The target is a bacterial head decoration protein: MAFLDDAVLDSGLSALTGISSPVLHICSAEPTSRSEALSLSLGNKTGITIGSPGDRTGGGRKVTISAITDGEVTATDEATSWAIIDDSKLWAANDLSAPQNVTDGNTFTLPAFDIGIPDPA

The starting binder is a nanobody, numbered sequentially along its chain: EVQLVESGGGLVQPGGSLTLSCAASGSISSFRIVAWYRQAPGKKRELVAGIRSDGSTFYMDSVKGRFTISRDNAKNSVYLQMNSLRAEDTAVYYCAAASYGSKRFNYWGQGTLVTVSS

Predicted complex (target, then binder):
């Protein structure tokens, strides 16, 4: 089994905790660029909280995105994905645990979730 | 099973117009989203425009005001009207669709080439 010290994994995760003005978008499909995230966006929450690196269940390290209770919905569709962007780039994106239908003018909620880097195989 | 076929590509001068068509072999209304992507040589594929099942549309910033996406359910087709074309619009344009329940664009056409050159 390969070995990487936690500090190596945490250096990667620190890029996320260091984002100065992170915005989470919920999207119609998983974006692969900032431009795509904005185009596919169904809503967003500014000023999200990204916690410090910690132990990941099953191995590796992770950061936790705090729960969102007041996200703004700006378009009507099925939200399938989330994306974290700032003014310059797409930092992370992945599937929502379950798709949810959203309606323009409403709010969205997301429970807290993790972004992880697993131990090497 | 559903197939997507693009047409309408070609050579056009800067400032010109083209209409791209995407014909579906099944019901186009069965898709949650239909979108146009493009890929220029040596570049990543990028989303250009899309239309959702409720008819709402969205566009990448660089094409807003120049491109218009539309849908004709009776003809099982989606169209991309491209006006005021620029050299940087040169790319292979792909029609893509996401079915209900899919988290991704899971249907893709083979692409149609648009070349903007004097």
């Amino acid at each position: 089994m390969a070995f990487l010290d936690d500090a190596v994994l945490d250096s990667g995760l620190s890029a996320l905790t260091g984002i100065s003005s992170p915005v989470l978008h919920i999207c119609s499909a998983e974006p692969t660029s900032r431009s795509e995230a904005l185009s596919l966006s169904l809503g967003n929450k500014t000023g999200i909280t990204i916690g410090s690196p910690g132990d990941r269940t099953g191995g590796g390290r992770k950061v936790t995105i705090s729960a969102i209770t007041d996200g703004e919905v700006t378009a009507t569709d099925e939200a399938t994905s989330w994306a974290i962007i700032d003014d310059s780039k797409l930092w992370a994106a992945n599937d929502l645990s379950a798709p949810q239908n959203v309606t323009d003018g409403n709010t969205f909620t997301l429970p807290a979730f993790d972004i992880g880097i697993p131990d090497p195989a | 099973e559903v197939q997507l076929v693009e047409s309408g590509g070609g050579l056009v001068q800067p400032g010109g117009s083209l209409t791209l068509s995407c014909a579906a072999s099944g019901s186009i209304s069965s898709f949650r989203i239909v979108a146009w992507y493009r890929q220029a040589p040596g570049k990543k594929r990028e989303l250009v425009a899309g239309i959702r099942s409720d008819g709402s549309t969205f566009y990448m910033d660089s094409v807003k005001g120049r491109f218009t996406i539309s849908r004709d359910n009776a003809k099982n087709s989606v169209y991309l009207q491209m006006n005021s074309l620029r050299a940087e619009d040169t790319a292979v344009y792909y029609c893509a669709a996401a079915s209900y329940g899919s988290k991704r664009f899971n249907y893709w056409g083979q692409g149609t080439l648009v070349t903007v050159s004097s």

All structures and binding effects described here are computed predictions, not measurements.

The first variant carries G101I in CDR3 and is predicted to be very harmful. The binder's Gly101 only grazes target Glu78, yet with isoleucine there, no reliable bound arrangement emerges. Glycine has no side chain and allows unusual backbone angles, so a branched residue may crowd the target or distort the loop. The starting design remains the current lead.

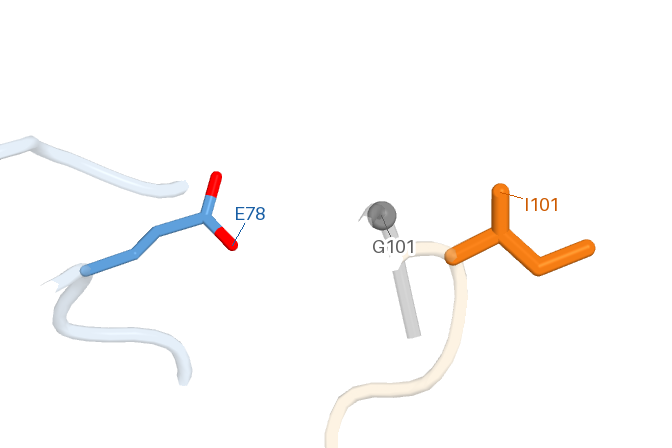
G101I beside target Glu78, with the old residue in gray, the new one in orange and target residues in blue, as in all the close-ups. Dashes in these pictures mark polar contacts in a single prediction; the text follows the consensus of the predictions, so the two can differ.

Combining I33V in CDR1 with F58L in CDR2 gives a large predicted loss. The binder's Ile33 lies at the fringe of target Ser28 and Asp77, while its Phe58 rests against Ser39 and Leu40 on a target helix. The variant cannot be placed with confidence. Leucine may cover that helix less well than a flat ring, though the two substitutions are not separated here.

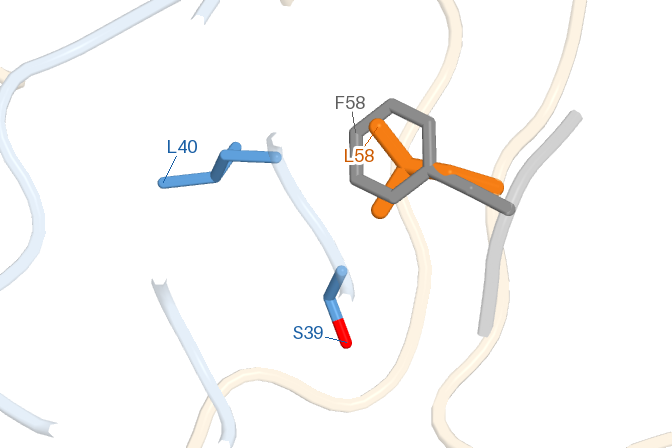
F58L next to target Ser39 and Leu40.

F58R alone is expected to make a much weaker binder. The ring that lies on target Ser39 and Leu40 gives way to a flexible, charged side chain, and no convincing complex remains. Leucine offers a charge nothing to pair with, so this patch probably prefers a nonpolar partner.

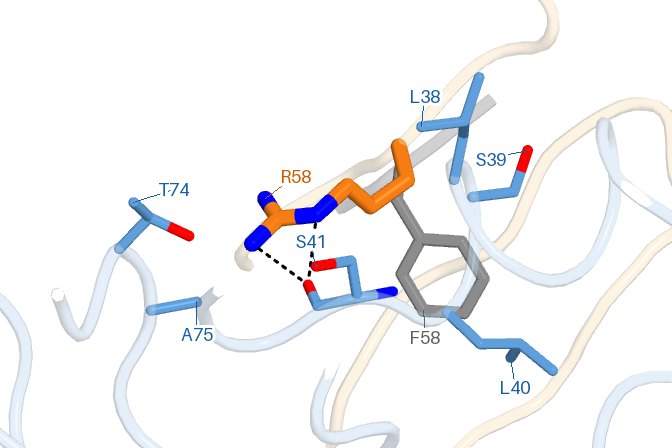
F58R with target Ser39, Leu40 and their neighbors.

R32K, in CDR1, is predicted to be helpful. The binder's Arg32 hydrogen bonds to the backbone of target Ser28 and forms salt bridges with Asp77 and Glu78. Lysine keeps the Ser28 bond and the Glu78 bridge, gives up Asp77 and bonds to target Thr80.

CDR3 adjusts too: its Tyr100 now leans on target Glu78 and its Ser102 backbone bonds to Thr80, while its Lys103 releases target Leu96 and Pro99. The slimmer lysine tip may let the loop settle against this target strand. This variant becomes the current lead.

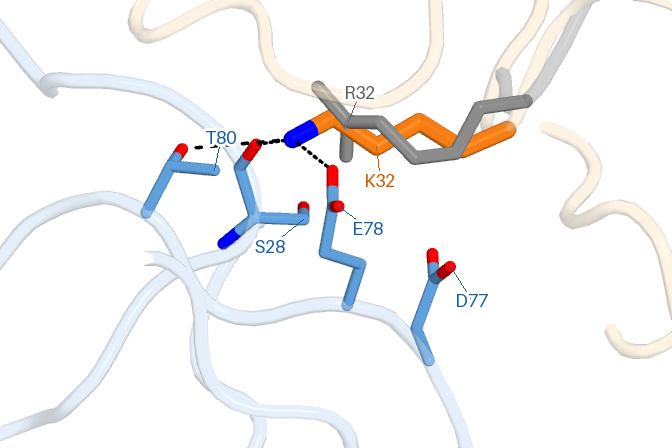
R32K among target Ser28, Asp77, Glu78 and Thr80.

The next variant pairs R52F in CDR2 with Y100H in CDR3, for a large predicted loss. The binder's Arg52 bonds to the backbone of target Ser39 and touches Leu42 and Asp77. Phenylalanine drops the bond but also reaches Ser28 and Leu40, and its CDR2 neighbors gain contacts with target Thr76 and Asp77. However, the binder's His100 scarcely reaches target Glu78, and its Tyr37 loses target Glu36. Gains in one place seem to come at the expense of others.

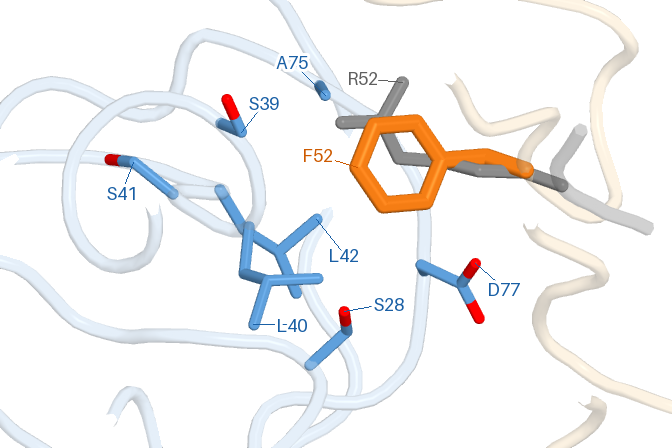
R52F with target Ser28, Ser39, Leu40, Leu42 and Asp77.

K103S, in CDR3, brings a predicted gain. The binder's Lys103 lies against target Thr80 and Asp95 without forming a salt bridge. Serine hydrogen bonds directly to Asp95 while keeping the Thr80 contact and the backbone-to-backbone bond with target Glu30. The binder's Lys32 also gains a bond to the backbone of target Glu78. A short side chain may fit here at less cost in lost motion than a long one. The current lead now carries R32K and K103S.

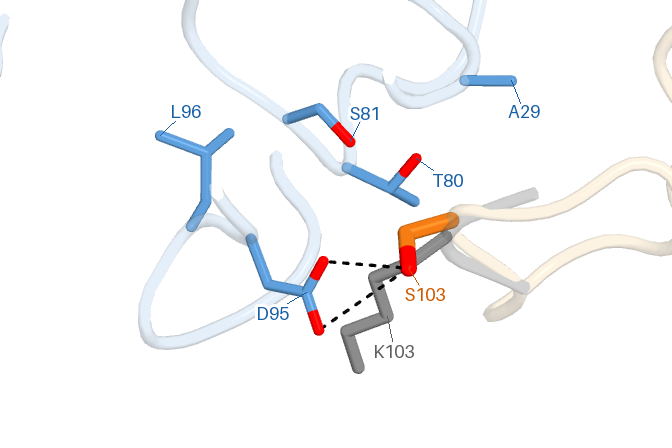
K103S near target Thr80 and Asp95.

With I33V and the CDR3 substitution A98L together, the design is expected to be a stronger binder. The binder's Ala98 makes no lasting contact, whereas leucine reaches Ser28 and Ala29 in a target loop. Valine at position 33 loosens the contact that isoleucine had with Ser28. The binder's Lys32 nestles against target Ser28, Asp77 and Glu78, although both it and Ser103 let go of target Thr80.

Leucine plausibly fills an empty space, perhaps with valine making room, but the credit belongs to the pair. Both substitutions join the current lead.

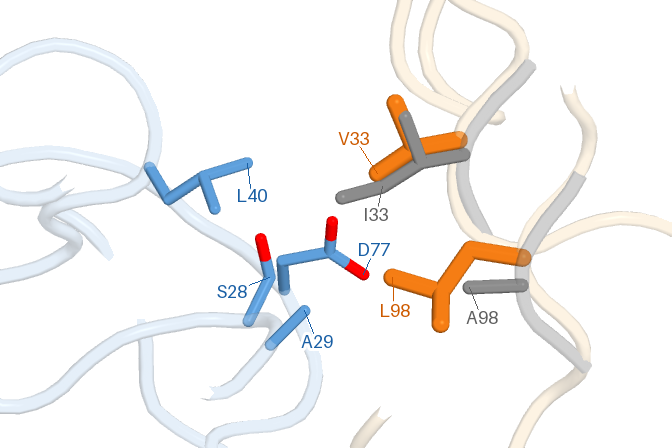
I33V and A98L with target Ser28, Ala29, Leu40 and Asp77.

K32L with L98F is predicted to be very harmful. Leucine cannot reproduce the hydrogen bonds from the binder's Lys32 to the target backbone at Ser28 and Glu78, or its salt bridge with Glu78. Phenylalanine may also be too bulky for the space beside target Ser28 and Ala29. No dependable complex is obtained, and either change could be responsible.

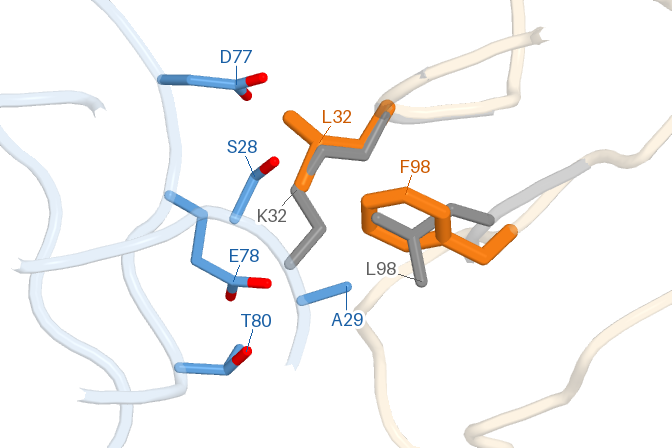
K32L and L98F overlaid on the current lead's pose, near target Ser28, Ala29 and Glu78.

A large predicted loss follows from K32H with V33S. The binder's His32 hydrogen bonds to target Asp77 and the Glu78 backbone, but lacks lysine's salt bridge and Ser28 bond, and its Ser33 makes no persistent contact. CDR3 residues Tyr100 and Ser102 also lose their hold on target Glu78 and Thr80. Histidine, shorter and mostly neutral, is probably a poor substitute beside these acids, though serine may also disturb the binder's own packing.

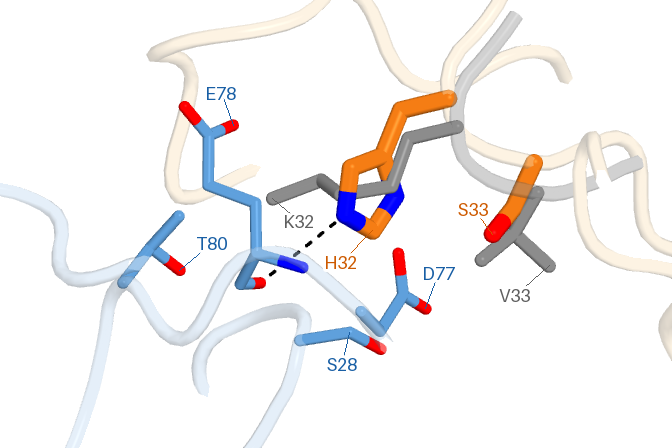
K32H and V33S with target Ser28, Asp77, Glu78 and Thr80.

The variant with F58Y and S103D is expected to be a far weaker binder, and its position on the target is uncertain. The binder's Ser103 hydrogen bonds to target Asp95, so aspartate would put a negative charge beside that acid and near Glu30. Tyrosine adds a polar hydroxyl to the ring lying on target Ser39 and Leu40. Repulsion is a reasonable explanation, but the hydroxyl may contribute.

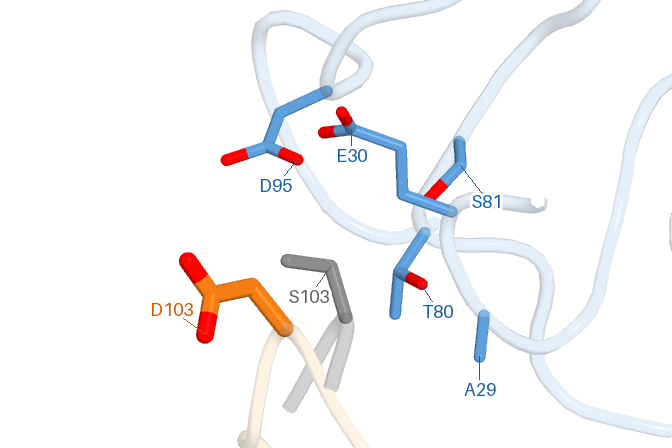
S103D overlaid on the current lead's pose, near target Glu30, Thr80 and Asp95.

Making K32R and F58Q together is predicted to be strongly harmful. Arginine regains its salt bridge with target Asp77, but the binder's Tyr100 and Ser102 lose target Glu78 and Thr80, mirroring what R32K did. Glutamine trades the ring's packing on target Ser39 and Leu40 for a bond to the Ser39 backbone, and the binder's Leu47 parts from target Glu36. The added polar contacts apparently do not repay what is lost.

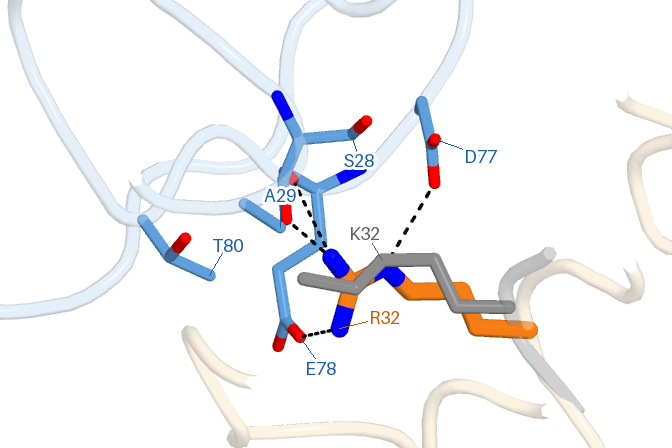
K32R among target Ser28, Asp77, Glu78 and Thr80.

F58Y together with the CDR3 substitution F105V produces a large predicted loss. In the current lead both phenylalanines touch target Leu40, with Phe58 also covering target Ser39 and Phe105 covering target Ala29. The variant has no well-defined binding mode. Valine is probably too short to replace the ring, but F58Y has now appeared in two such variants and may itself be costly.

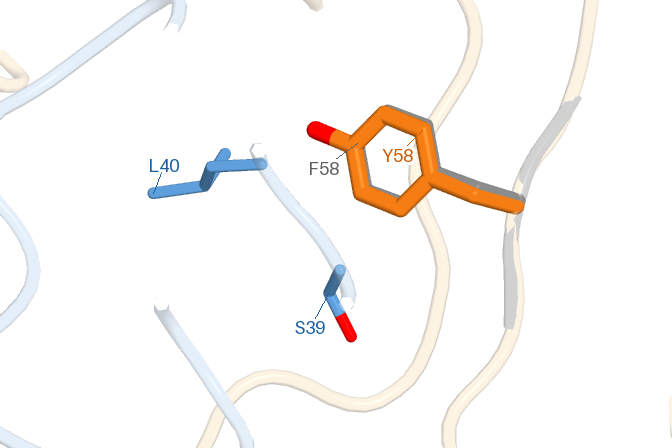
F58Y overlaid on the current lead's pose, beside target Ser39 and Leu40.

R52K with S102Q is expected to give a weaker binder. The binder's Arg52 rests on target Asp77, whereas lysine only brushes Leu42, Ala75 and Asp77. Glutamine at position 102 keeps the bond to target Thr80, as suits a contact made through the backbone. Elsewhere, the binder's Ser103 regains Thr80, but its Lys32, Leu47 and Phe105 lose packing on target Glu78, Ser39 and Leu40 respectively, suggesting a looser fit.

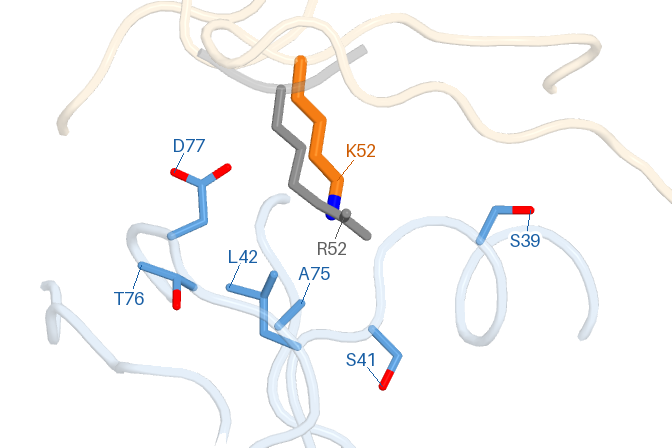
R52K near target Leu42, Ala75 and Asp77.

Y59S in CDR2, combined with L98Y, is predicted to be very harmful. The binder's Tyr59 hardly meets target Ser39, while its Leu98 sits directly against target Ser28 and Ala29. With no trustworthy complex to inspect, the cause stays open: tyrosine may overfill the space at position 98, or losing the ring at position 59 may unsettle the nanobody itself.

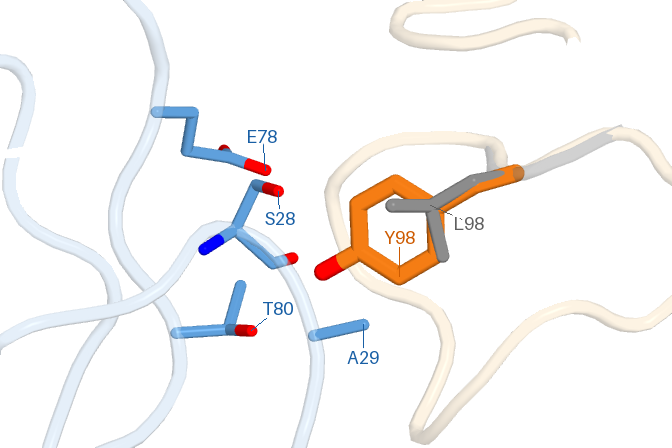
L98Y overlaid on the current lead's pose, near target Ser28, Ala29, Glu78 and Thr80.

On its own, R52Y leads to a large predicted loss. Tyrosine keeps arginine's contact with target Asp77 and adds packing and a hydrogen bond to Ser28, while the binder's Lys32 and Leu47 lose packing on target Glu78 and Ser39. These contacts do not explain so large an effect. Removing a positive charge near Asp77 may be part of it.

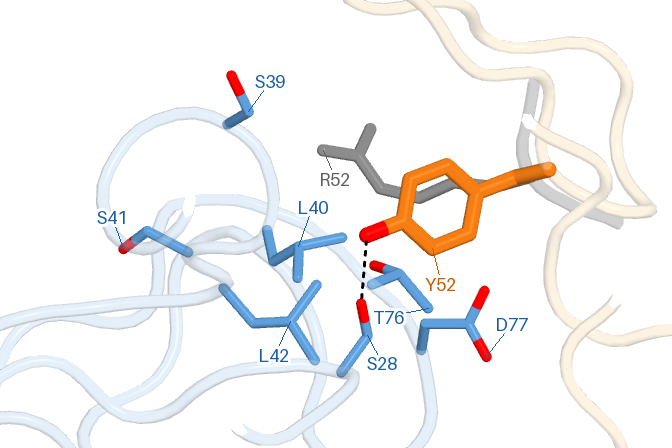
R52Y with target Ser28, Ser39 and Asp77.

A variant bearing L98W and G101N is expected to be a much weaker binder, and it finds no credible placement on the target. Tryptophan is far larger than the leucine that fits against target Ser28 and Ala29. Asparagine adds a side chain where the binder's Gly101 approaches closely enough for a backbone bond to target Glu78. Crowding at either position could displace CDR3.

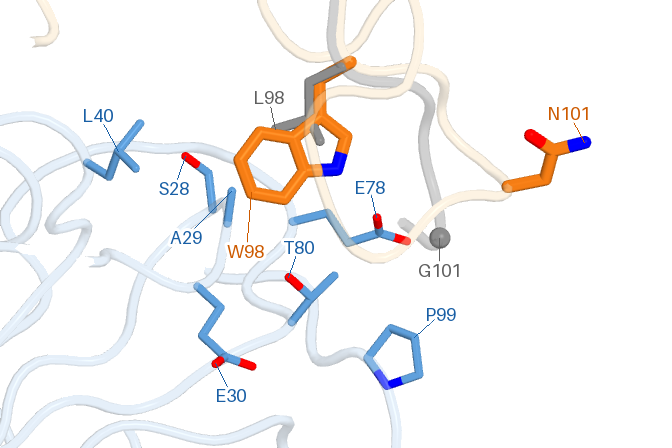
L98W and G101N overlaid on the current lead's pose, near target Ser28, Ala29 and Glu78.

S103I is predicted to be harmless, with no clear gain either. Isoleucine replaces serine's hydrogen bond to target Asp95 with packing against Thr80 and Asp95, and the backbone bond to target Glu30 persists. The exchange appears roughly even, so the side-chain bond is probably dispensable. The current lead keeps serine.

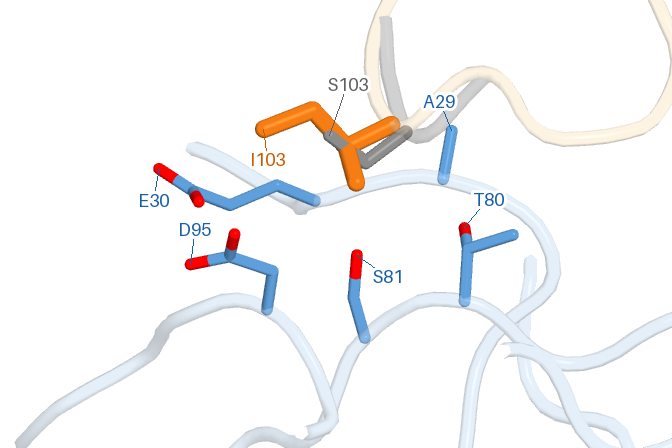
S103I with target Glu30, Thr80 and Asp95.

R52K by itself is predicted to be harmful. Lysine again makes only glancing contact around target Asp77, and the binder's Leu47 and Phe105 again lose target Ser39 and Leu40, while its Ser103 picks up target Thr80. R52K is therefore enough to account for the earlier loss alongside S102Q. Positive charge alone does not seem to replace arginine's reach and flat end group.

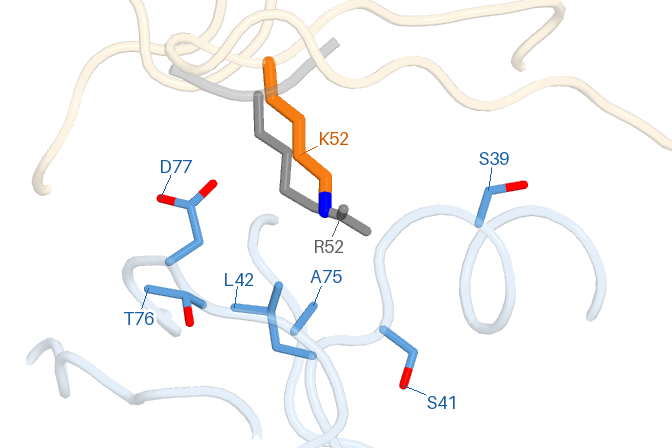
R52K with target Ser39, Leu42, Ala75 and Asp77.

With R52M, the result is a predicted loss. Methionine lies against target Asp77 as arginine does, and the binder's Ser103 gains a contact with target Thr80, so the contacts offer no explanation. Taken with the lysine and aromatic variants, this suggests that position 52 benefits from arginine's charge and shape together.

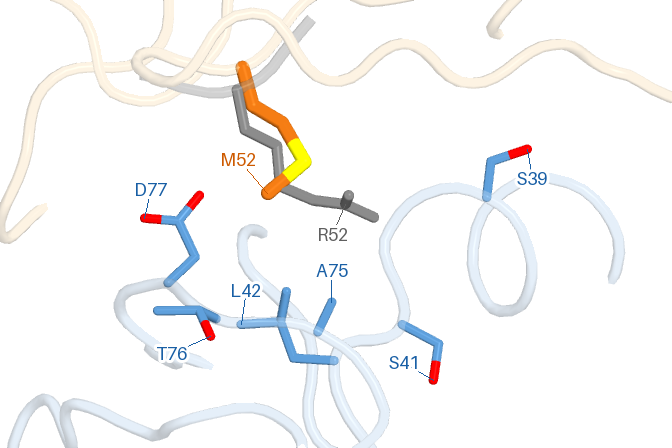
R52M near target Leu42, Ala75 and Asp77.

The best design overall carries R32K, I33V, A98L and K103S. It is expected to be a much stronger binder than the starting nanobody, and its interface is modelled with confidence.

Its sequence is: EVQLVESGGGLVQPGGSLTLSCAASGSISSFKVVAWYRQAPGKKRELVAGIRSDGSTFYMDSVKGRFTISRDNAKNSVYLQMNSLRAEDTAVYYCAALSYGSSRFNYWGQGTLVTVSS

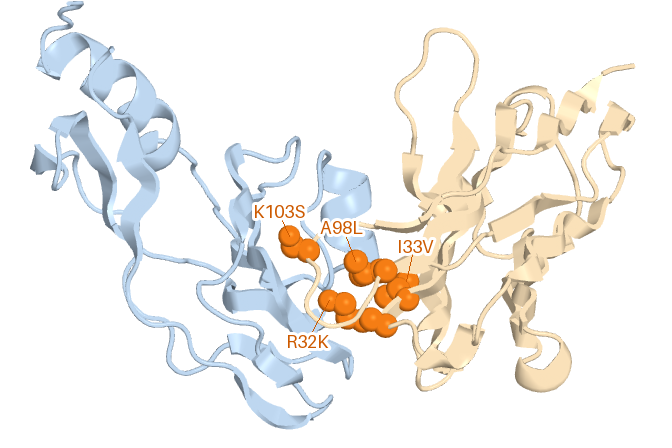
The whole final complex, with the target in pale blue, the binder in pale orange and side chains that differ from the start as orange spheres.

Against this target, the predictions favor particular positive side chains facing the acids: lysine at binder position 32 for target Glu78 and the nearby backbone, and arginine at position 52 for target Asp77. The binder's Arg104 bridges to target Glu30 and Asp95, and its framework residues Tyr37 and Leu47 hold the helix around target Glu36, though none of these three is varied.

They also favor well-sized nonpolar groups over target Ser28, Ala29, Ser39 and Leu40, supplied by the binder's Phe58, Phe105 and Leu98, the last in company with Val33. CDR3 does best lying close to the target strand at Glu78 and Thr80, through Tyr100 and the backbones of Gly101 and Ser102. Binder position 103 accepts either serine or isoleucine.

The clearest things to avoid in the binder are replacing Arg52, putting arginine at position 58 and adding a branched side chain at position 101. Aromatic rings at 98, neutral residues at 32, aspartate at 103, valine at 105 and the other replacements tried for Phe58 also accompany large predicted losses, although that evidence comes only from paired substitutions.